Substitutions in a helical minibinder against a DUF2007 domain

The starting design was a 93-residue minibinder that laid its first and third helices against a DUF2007 domain-containing protein from Alphaproteobacteria.

Target sequence: MVELVSTDDPVLLSWLMAQLADAEIGAVVFDSHTTALLPGTLGLIQSRVMVGDDDLDAARRILAQAGATP

Starting binder sequence: PSDKEELLETFKILRKLRKELKEAAKEGEENPEEYKEVLEELEEEVEEEYEKAKEIDVDESQEKLKETFLSHFRKLQESIEEAKAEVKELLEQ

Predicted complex (target, then binder):
């Protein structure tokens, strides 16, 4: 499996997971806590979206629909 | 196609509004009067976009995604209300 994207944006994450499911692309999400010096909850969790090697090109086309992404 | 395009537009708007709140919060403690004004502007914009999003007609396959987006709008509203309360206390000292 390879990394498609890493993001702290829950709006992107929820949209992307819905699109990948519609396209029948399997994805696994790994959360990692960041120690960034940002205030509050605005940068607490980074999520890594992983897809199969064979699905990466299709998944990248889906992600590109989001426009300028992380 | 129309409901997918409208949901894609809503997604982009949610991301923009979330980023604007995040950026305002980074600078807000240094200039709380300006931060309060930005929060009031964001509150109005979020409310307007939330009302527009509620009126999007989607088919059954898109209903869960629409509801997730509406939930994201409500979380933004809650975050803005909390930020407004905090800055109001700072300004009343």
């Amino acid at each position: 499996m390879v990394e498609l994207v890493s993001t702290d944006d829950p709006v992107l994450l929820s949209w992307l997971m819905a699109q990948l499911a519609d396209a029948e692309i399997g994805a696994v999400v790994f959360d990692s806590h960041t120690t960034a010096l940002l205030p509050g909850t605005l940068g607490l969790i980074q999520s890594r979206v992983m897809v199969g090697d064979d699905d990466l090109d299709a998944a990248r086309r889906i992600l590109a629909q989001a426009g300028a992404t992380p | 196609p129309s409901d997918k395009e409208e949901l894609l537009e809503t997604f982009k708007i949610l991301r923009k509004l979330r980023k604007e709140l995040k950026e305002a919060a980074k600078e807000g403690e240094e200039n709380p009067e300006e931060y309060k004004e930005v929060l009031e502007e964001l509150e109005e914009e979020v409310e307007e976009e939330y009302e527009k999003a509620k009126e999007i007609d989607v088919d059954e396959s898109q209903e869960k995604l629409k509801e997730t987006f509406l939930s994201h709008f409500r979380k933004l509203q809650e975050s803005i209300e909390e930020a407004k309360a905090e800055v109001k206390e700072l300004l009343e000292q």

Binder L8, F11, L14, L65, F69 and H72 covered the target helix bearing P10, V11, L12, S14, W15 and A18. Alongside them, binder R15, R18 and K22 made polar contacts with the target's acidic loop residues D8 and D9. All structures and effects on binding described here were inferred by computation, not observed. The starting design served as the first running best, and substitutions were carried forward only when a variant replaced it.

1. The first variant combined F11S, K26R and F69Y. Binder F11 had lain against target V11, L12, W15 and A66, and F69 against target W15, while K26 had no lasting contact. The variant underperformed severely in silico. No reliable binding arrangement emerged, plausibly because serine left much of a hydrophobic patch uncovered, although the other substitutions may have contributed.

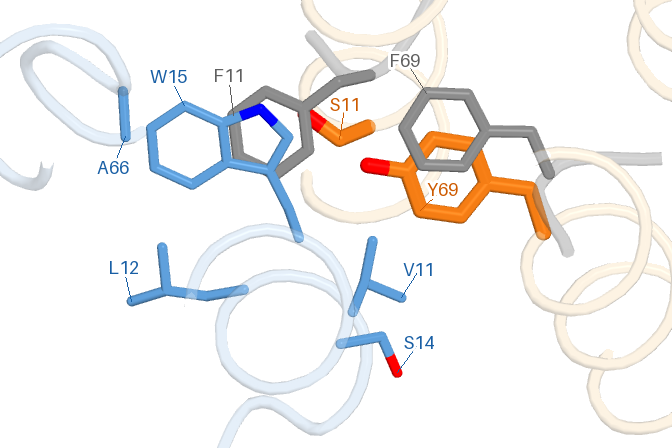
F11S and F69Y near target V11, L12 and W15, with old side chains in gray, new ones in orange and target residues in blue. In every panel, a dashed line is a polar contact in that particular model; a bond that most other predictions lack is treated as absent in the text.

2. K4R, A25P and F69H came next. Binder K4 had no persistent partner, A25 grazed target L42, and F69 rested on target W15. Predicted binding was weaker. R4 formed a salt bridge with target D22, but neither P25 nor H69 kept a stable contact. Lost cover for the tryptophan, or distortion of the first helix by proline, could have outweighed the new ion pair.

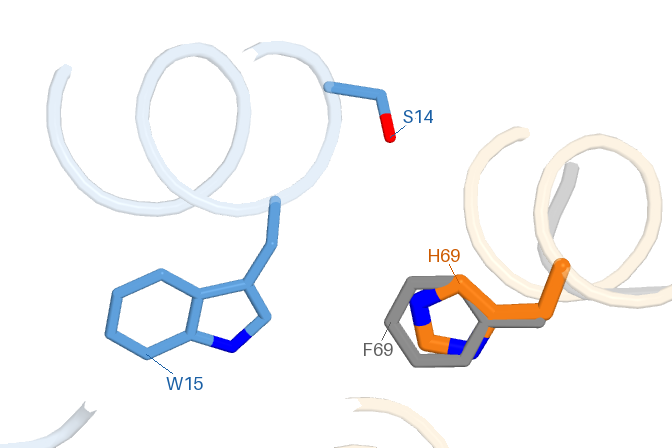
F69H beside target S14 and W15.

3. R15D and L65S altered both contacting helices. Binder R15 had paired with target D9 while lying across V11 and L12, and binder L65 had touched target W15 and A18. Predicted binding was far weaker, and the binder could not be placed with confidence. Aspartate probably repelled target D9, while serine offered little nonpolar surface.

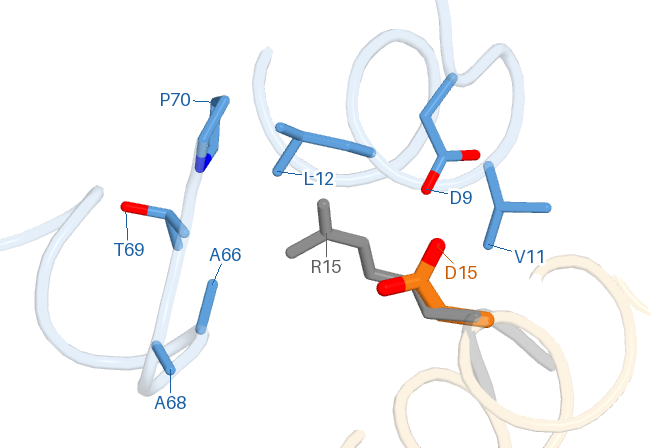
R15D near target D9, V11 and L12, with the variant superimposed on the earlier design's pose.

4. K22H removed the binder lysine that paired with target D8 and touched L42, and L65F replaced the leucine against target W15 and A18. This variant underperformed by a wide margin in silico, with no dependable docking. A rigid ring may have fitted poorly at binder position 65, but its effect could not be separated from the lysine's loss.

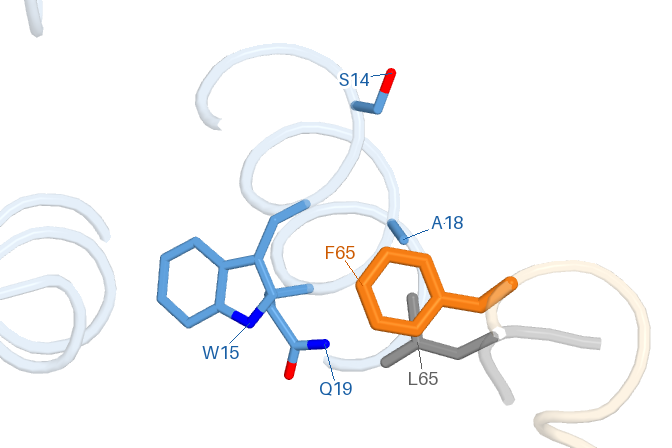
L65F among target S14, W15, A18 and Q19.

5. L14F and F69W enlarged binder side chains that had contacted target V11 and W15, respectively. The result was much weaker predicted binding and no well-defined complex. Both positions stayed hydrophobic, so crowding against the target helix was a plausible cause.

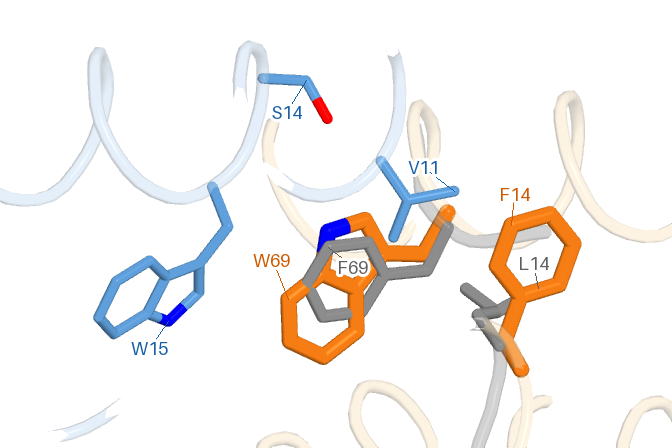
F69W and L14F near target V11, S14 and W15, with the variant overlaid on the earlier design's pose.

6. R15F, K26Q and H72F were made together. Binder R15 had paired with target D9, K26 had no regular partner, and H72 had rested on target P10 and V11 while hydrogen-bonding to S14. In silico, the variant underperformed heavily. Its placement was uncertain, perhaps because phenylalanine could supply neither the arginine's charge nor the histidine's hydrogen bond.

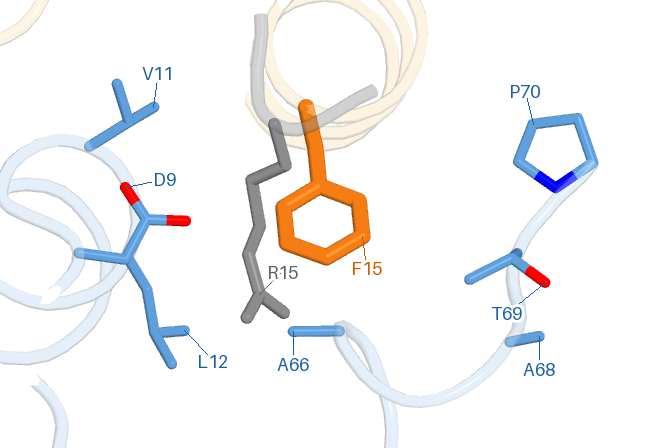
R15F with target D9, V11 and L12.

7. K4R and K26N changed binder residues without sustained contacts, while R15Y replaced the arginine spanning target D9, V11 and L12. Predicted binding was again far weaker. R4 paired with target D22 and N26 remained unengaged. Y15 touched target D9 but lost the salt bridge and the nonpolar contacts, and binder R18 lost its hold on target D8 and D9. Tyrosine apparently performed neither of the arginine's roles.

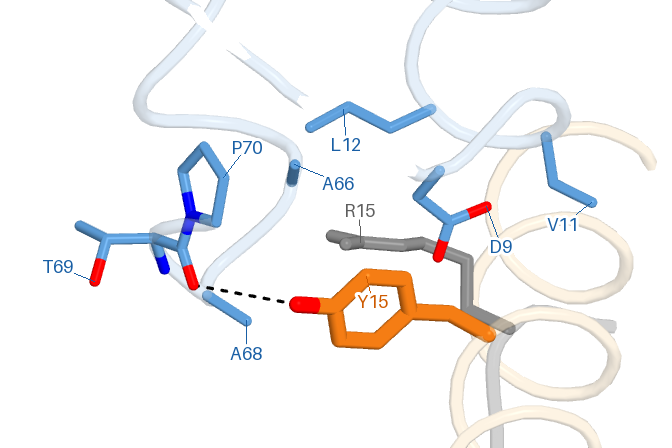
R15Y next to target D9, V11 and L12.

8. R15Y was then combined with K19R and F69V. Binder R15 had been the partner of target D9 and F69 had covered W15, whereas K19 had no consistent contact. The variant strongly underperformed the running best in silico. No credible complex was obtained; beyond the missing charge, valine was probably too short to reach the tryptophan.

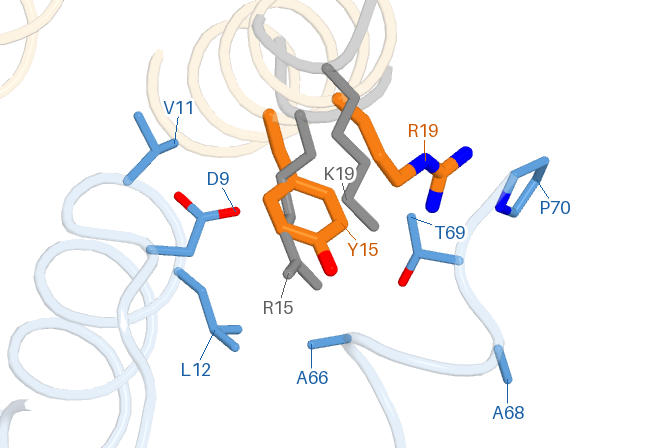
R15Y and K19R in the vicinity of target D9, V11 and L12.

9. K12R, R15N and Q62Y changed the binder's partner for target D9 and two peripheral residues: binder K12 had brushed target Q65 and A66, and Q62 had brushed target D22. Predicted binding was markedly weaker, with no settled orientation. Asparagine, though polar, is short and neutral, and presumably could not replace the arginine.

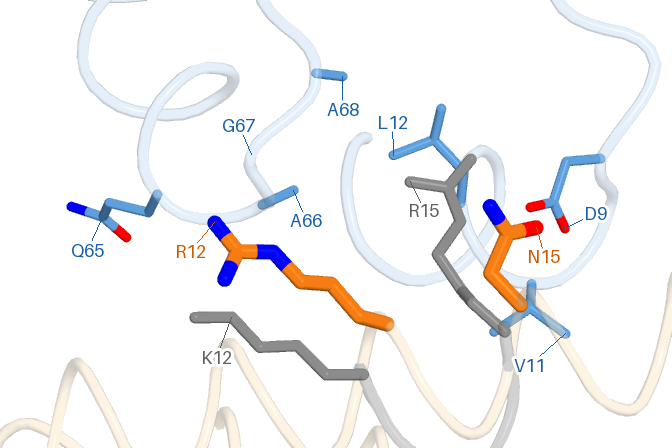
R15N and K12R near target D9, L12, Q65 and A66.

10. R15H and F69I revisited the binder residues facing target D9 and W15, respectively. This pair also underperformed greatly in silico, leaving the binding geometry unresolved. Histidine is mostly uncharged at neutral pH and isoleucine lacks a flat aromatic face, so either interaction could have suffered.

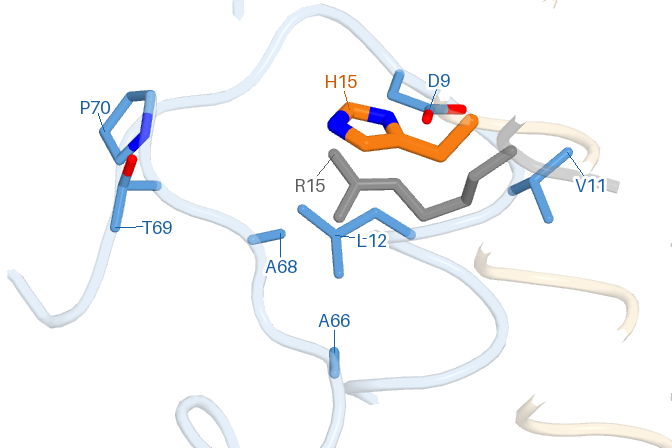
R15H alongside target D9, V11 and L12.

11. K22I, A25S and T68A came as a set. Binder K22 had paired with target D8 and touched L42, while A25 and T68 had only skimmed target L42 and S14, respectively. Predicted binding was essentially unchanged, and the starting design remained the running best. I22 met target L38, S25 met P39, and A68 still only skimmed S14; binder H72 gained a hydrogen bond to the backbone of target P10. The salt bridge to target D8 thus seemed dispensable, perhaps offset by the new contacts.

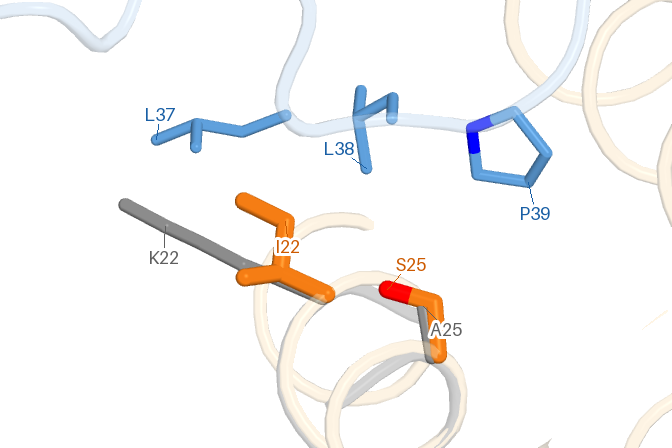
K22I and A25S near target L37, L38 and P39, with the old binder superimposed on the new pose.

12. F11L, R15Y and K26R followed. Binder F11 had contacted target V11, L12, W15 and A66, R15 had shared V11 and L12 and paired with D9, and K26 had been unengaged. Predicted binding was very much weaker, and no trustworthy complex formed. Leucine may have underfilled the site, but earlier variants carrying R15Y had fared as poorly without it.

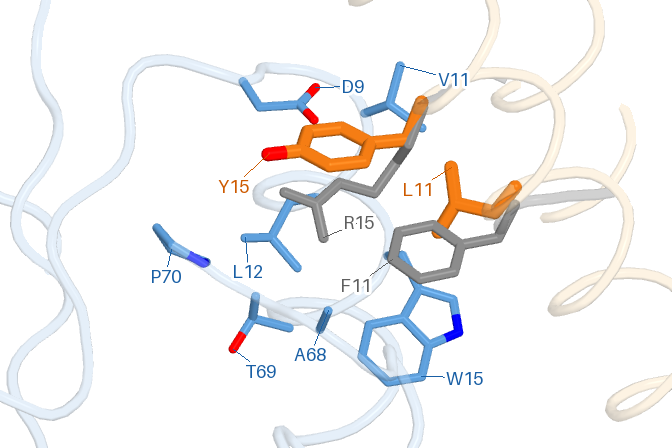
R15Y and F11L near target D9, V11, L12 and W15, with the variant placed on the earlier design's pose.

13. F11Y, L14I and H72S changed binder residues that all touched target V11, with F11 also reaching W15 and H72 hydrogen-bonding to S14. In silico, this variant substantially underperformed. Its position on the target was indeterminate. A hydroxyl in a nonpolar site, altered branching or the lost histidine ring could each have disturbed the fit.

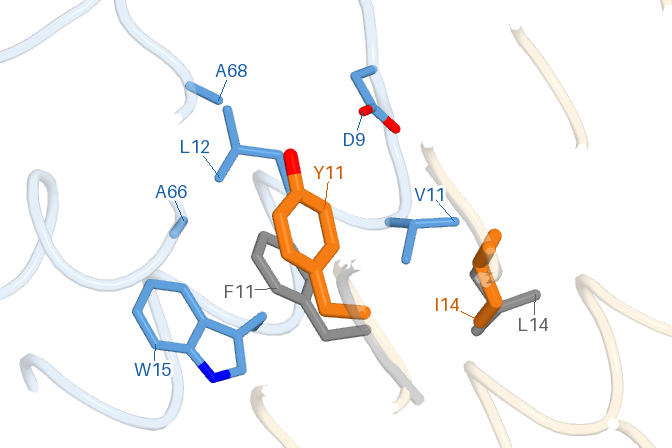
F11Y and L14I around target V11, L12 and W15.

14. L21Y, K22I and E67N were introduced together. Of the old binder residues, only K22 had lasting contacts, with target D8 and L42. The variant outperformed the starting design in silico and became the running best. Y21 hydrogen-bonded to the backbone of target P39 and lay against L42, I22 contacted target L38 and L42, and N67 had no partner. Binder A25 also met target P39 and S79 bonded to the backbone of G40, although R18 released target D8 and D9. Broader coverage of the leucine-rich strands and their loop probably explained the gain. Since K22I had also appeared in a neutral variant, the tyrosine was a likely, though unisolated, contributor.

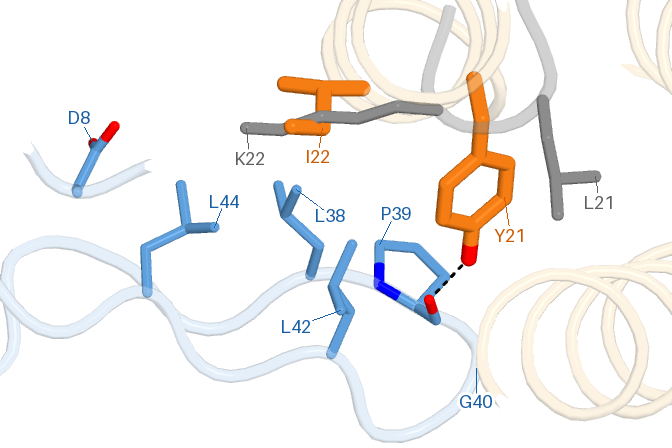
K22I and L21Y with target D8, L38, P39 and L42.

15. T68E and E82A were added to the new running best. Binder T68 had only grazed target S14, whereas E82 had touched target G40 and T41 and hydrogen-bonded to the latter. Predicted binding was stronger, and both substitutions were carried forward. E68 lay against target S14 and hydrogen-bonded to it, while A82 retained only the G40 contact. Binder R18 regained its bond to the backbone of target D8, L65 reached S14, and F69 reached V11. The longer glutamate and smaller alanine may together have let the third helix sit more snugly.

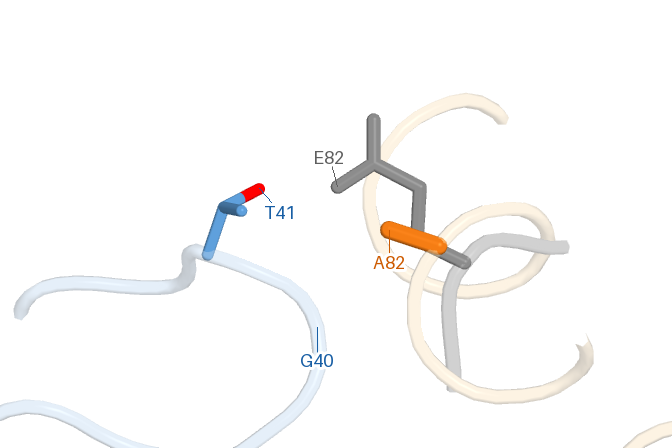
E82A beside target G40 and T41.

16. The next variant carried L8F, I13A and N31D. Binder L8 had rested on target W15, while I13 and the loop residue N31 had no sustained contact. It outperformed the running best in silico and replaced it. F8 still touched target W15, and A13 and D31 remained unengaged. A broader ring may have covered the tryptophan better, but the unchanged partners did not explain the gain.

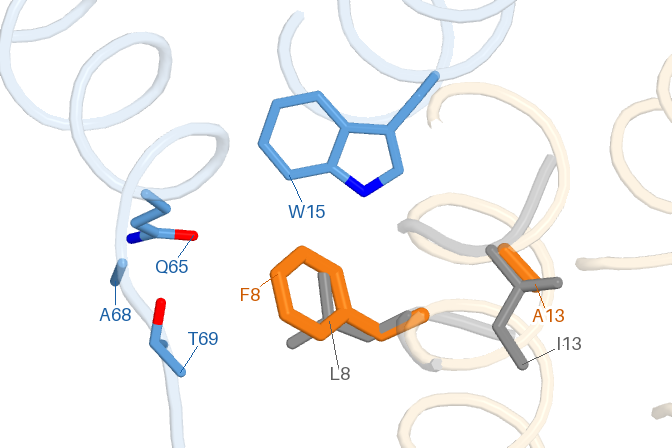
L8F and I13A near target W15, Q65 and A68.

17. F8H and E9D replaced the binder phenylalanine on target W15 and a neighboring glutamate with no regular partner. Predicted binding was weaker, so neither was kept. H8 maintained the W15 contact and binder D9 made none, leaving no clear explanation in the contacts. Histidine's greater polarity or aspartate's lower helix propensity might have been responsible.

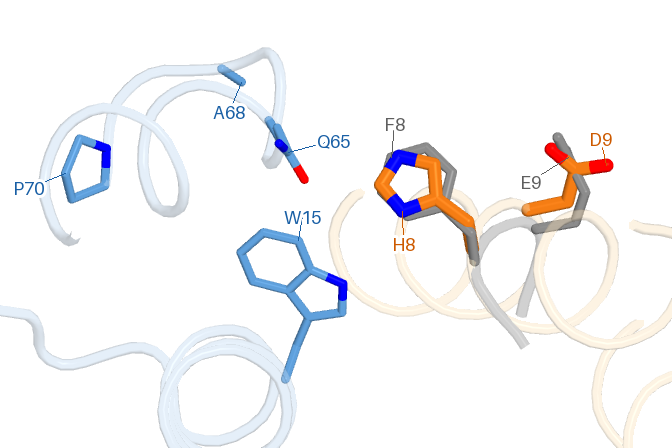
F8H and E9D near target W15, Q65 and A68.

The best design overall was variant 16, which carried L8F, I13A, L21Y, K22I, N31D, E67N, T68E and E82A. Its interface was modelled with confidence, and its predicted binding was far stronger than that of the starting design.

Final binder sequence: PSDKEELFETFKALRKLRKEYIEAAKEGEEDPEEYKEVLEELEEEVEEEYEKAKEIDVDESQEKLKNEFLSHFRKLQESIEAAKAEVKELLEQ

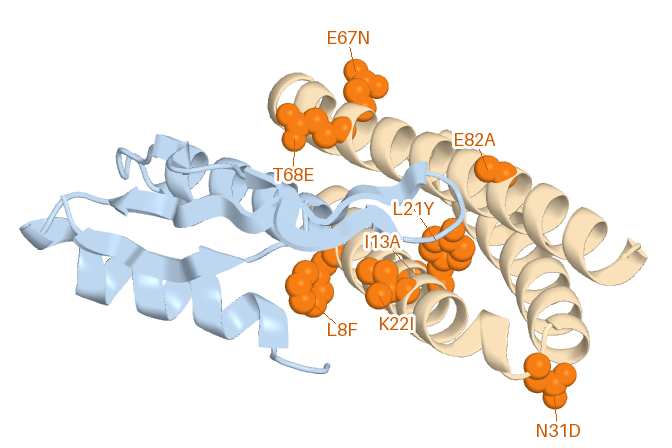
The final complex, with the target in pale blue, the binder in pale orange and side chains that differ from the start as orange spheres.

The predictions favored a closely fitted hydrophobic cover for target V11, L12 and W15, supplied by phenylalanines at binder positions 8, 11 and 69 and leucines at 14 and 65. They also favored arginine at binder position 15, whose charged tip paired with target D9 while its long stem lay over V11 and L12. Target S14 suited hydrogen-bonding partners, here binder H72 and E68.

Toward the edges, the predictions favored binder Y21 and I22 against the target's strand leucines, alanine at binder position 82, and hydrogen bonds to exposed backbone: binder R18 to target D8, Y21 to P39, and S79 and E86 to G40. Binder K4 paired with target D22 without needing substitution, and a salt bridge to target D8 appeared unnecessary.

Because substitutions were always made in groups, these preferences remained inferences. The predictions argued most consistently against replacing binder R15 with a neutral or acidic residue, and against making the hydrophobic cover smaller or more polar. Extra bulk at binder positions 14, 65 and 69, loss of H72, and proline within the first helix likewise appeared only in variants with weaker predicted binding.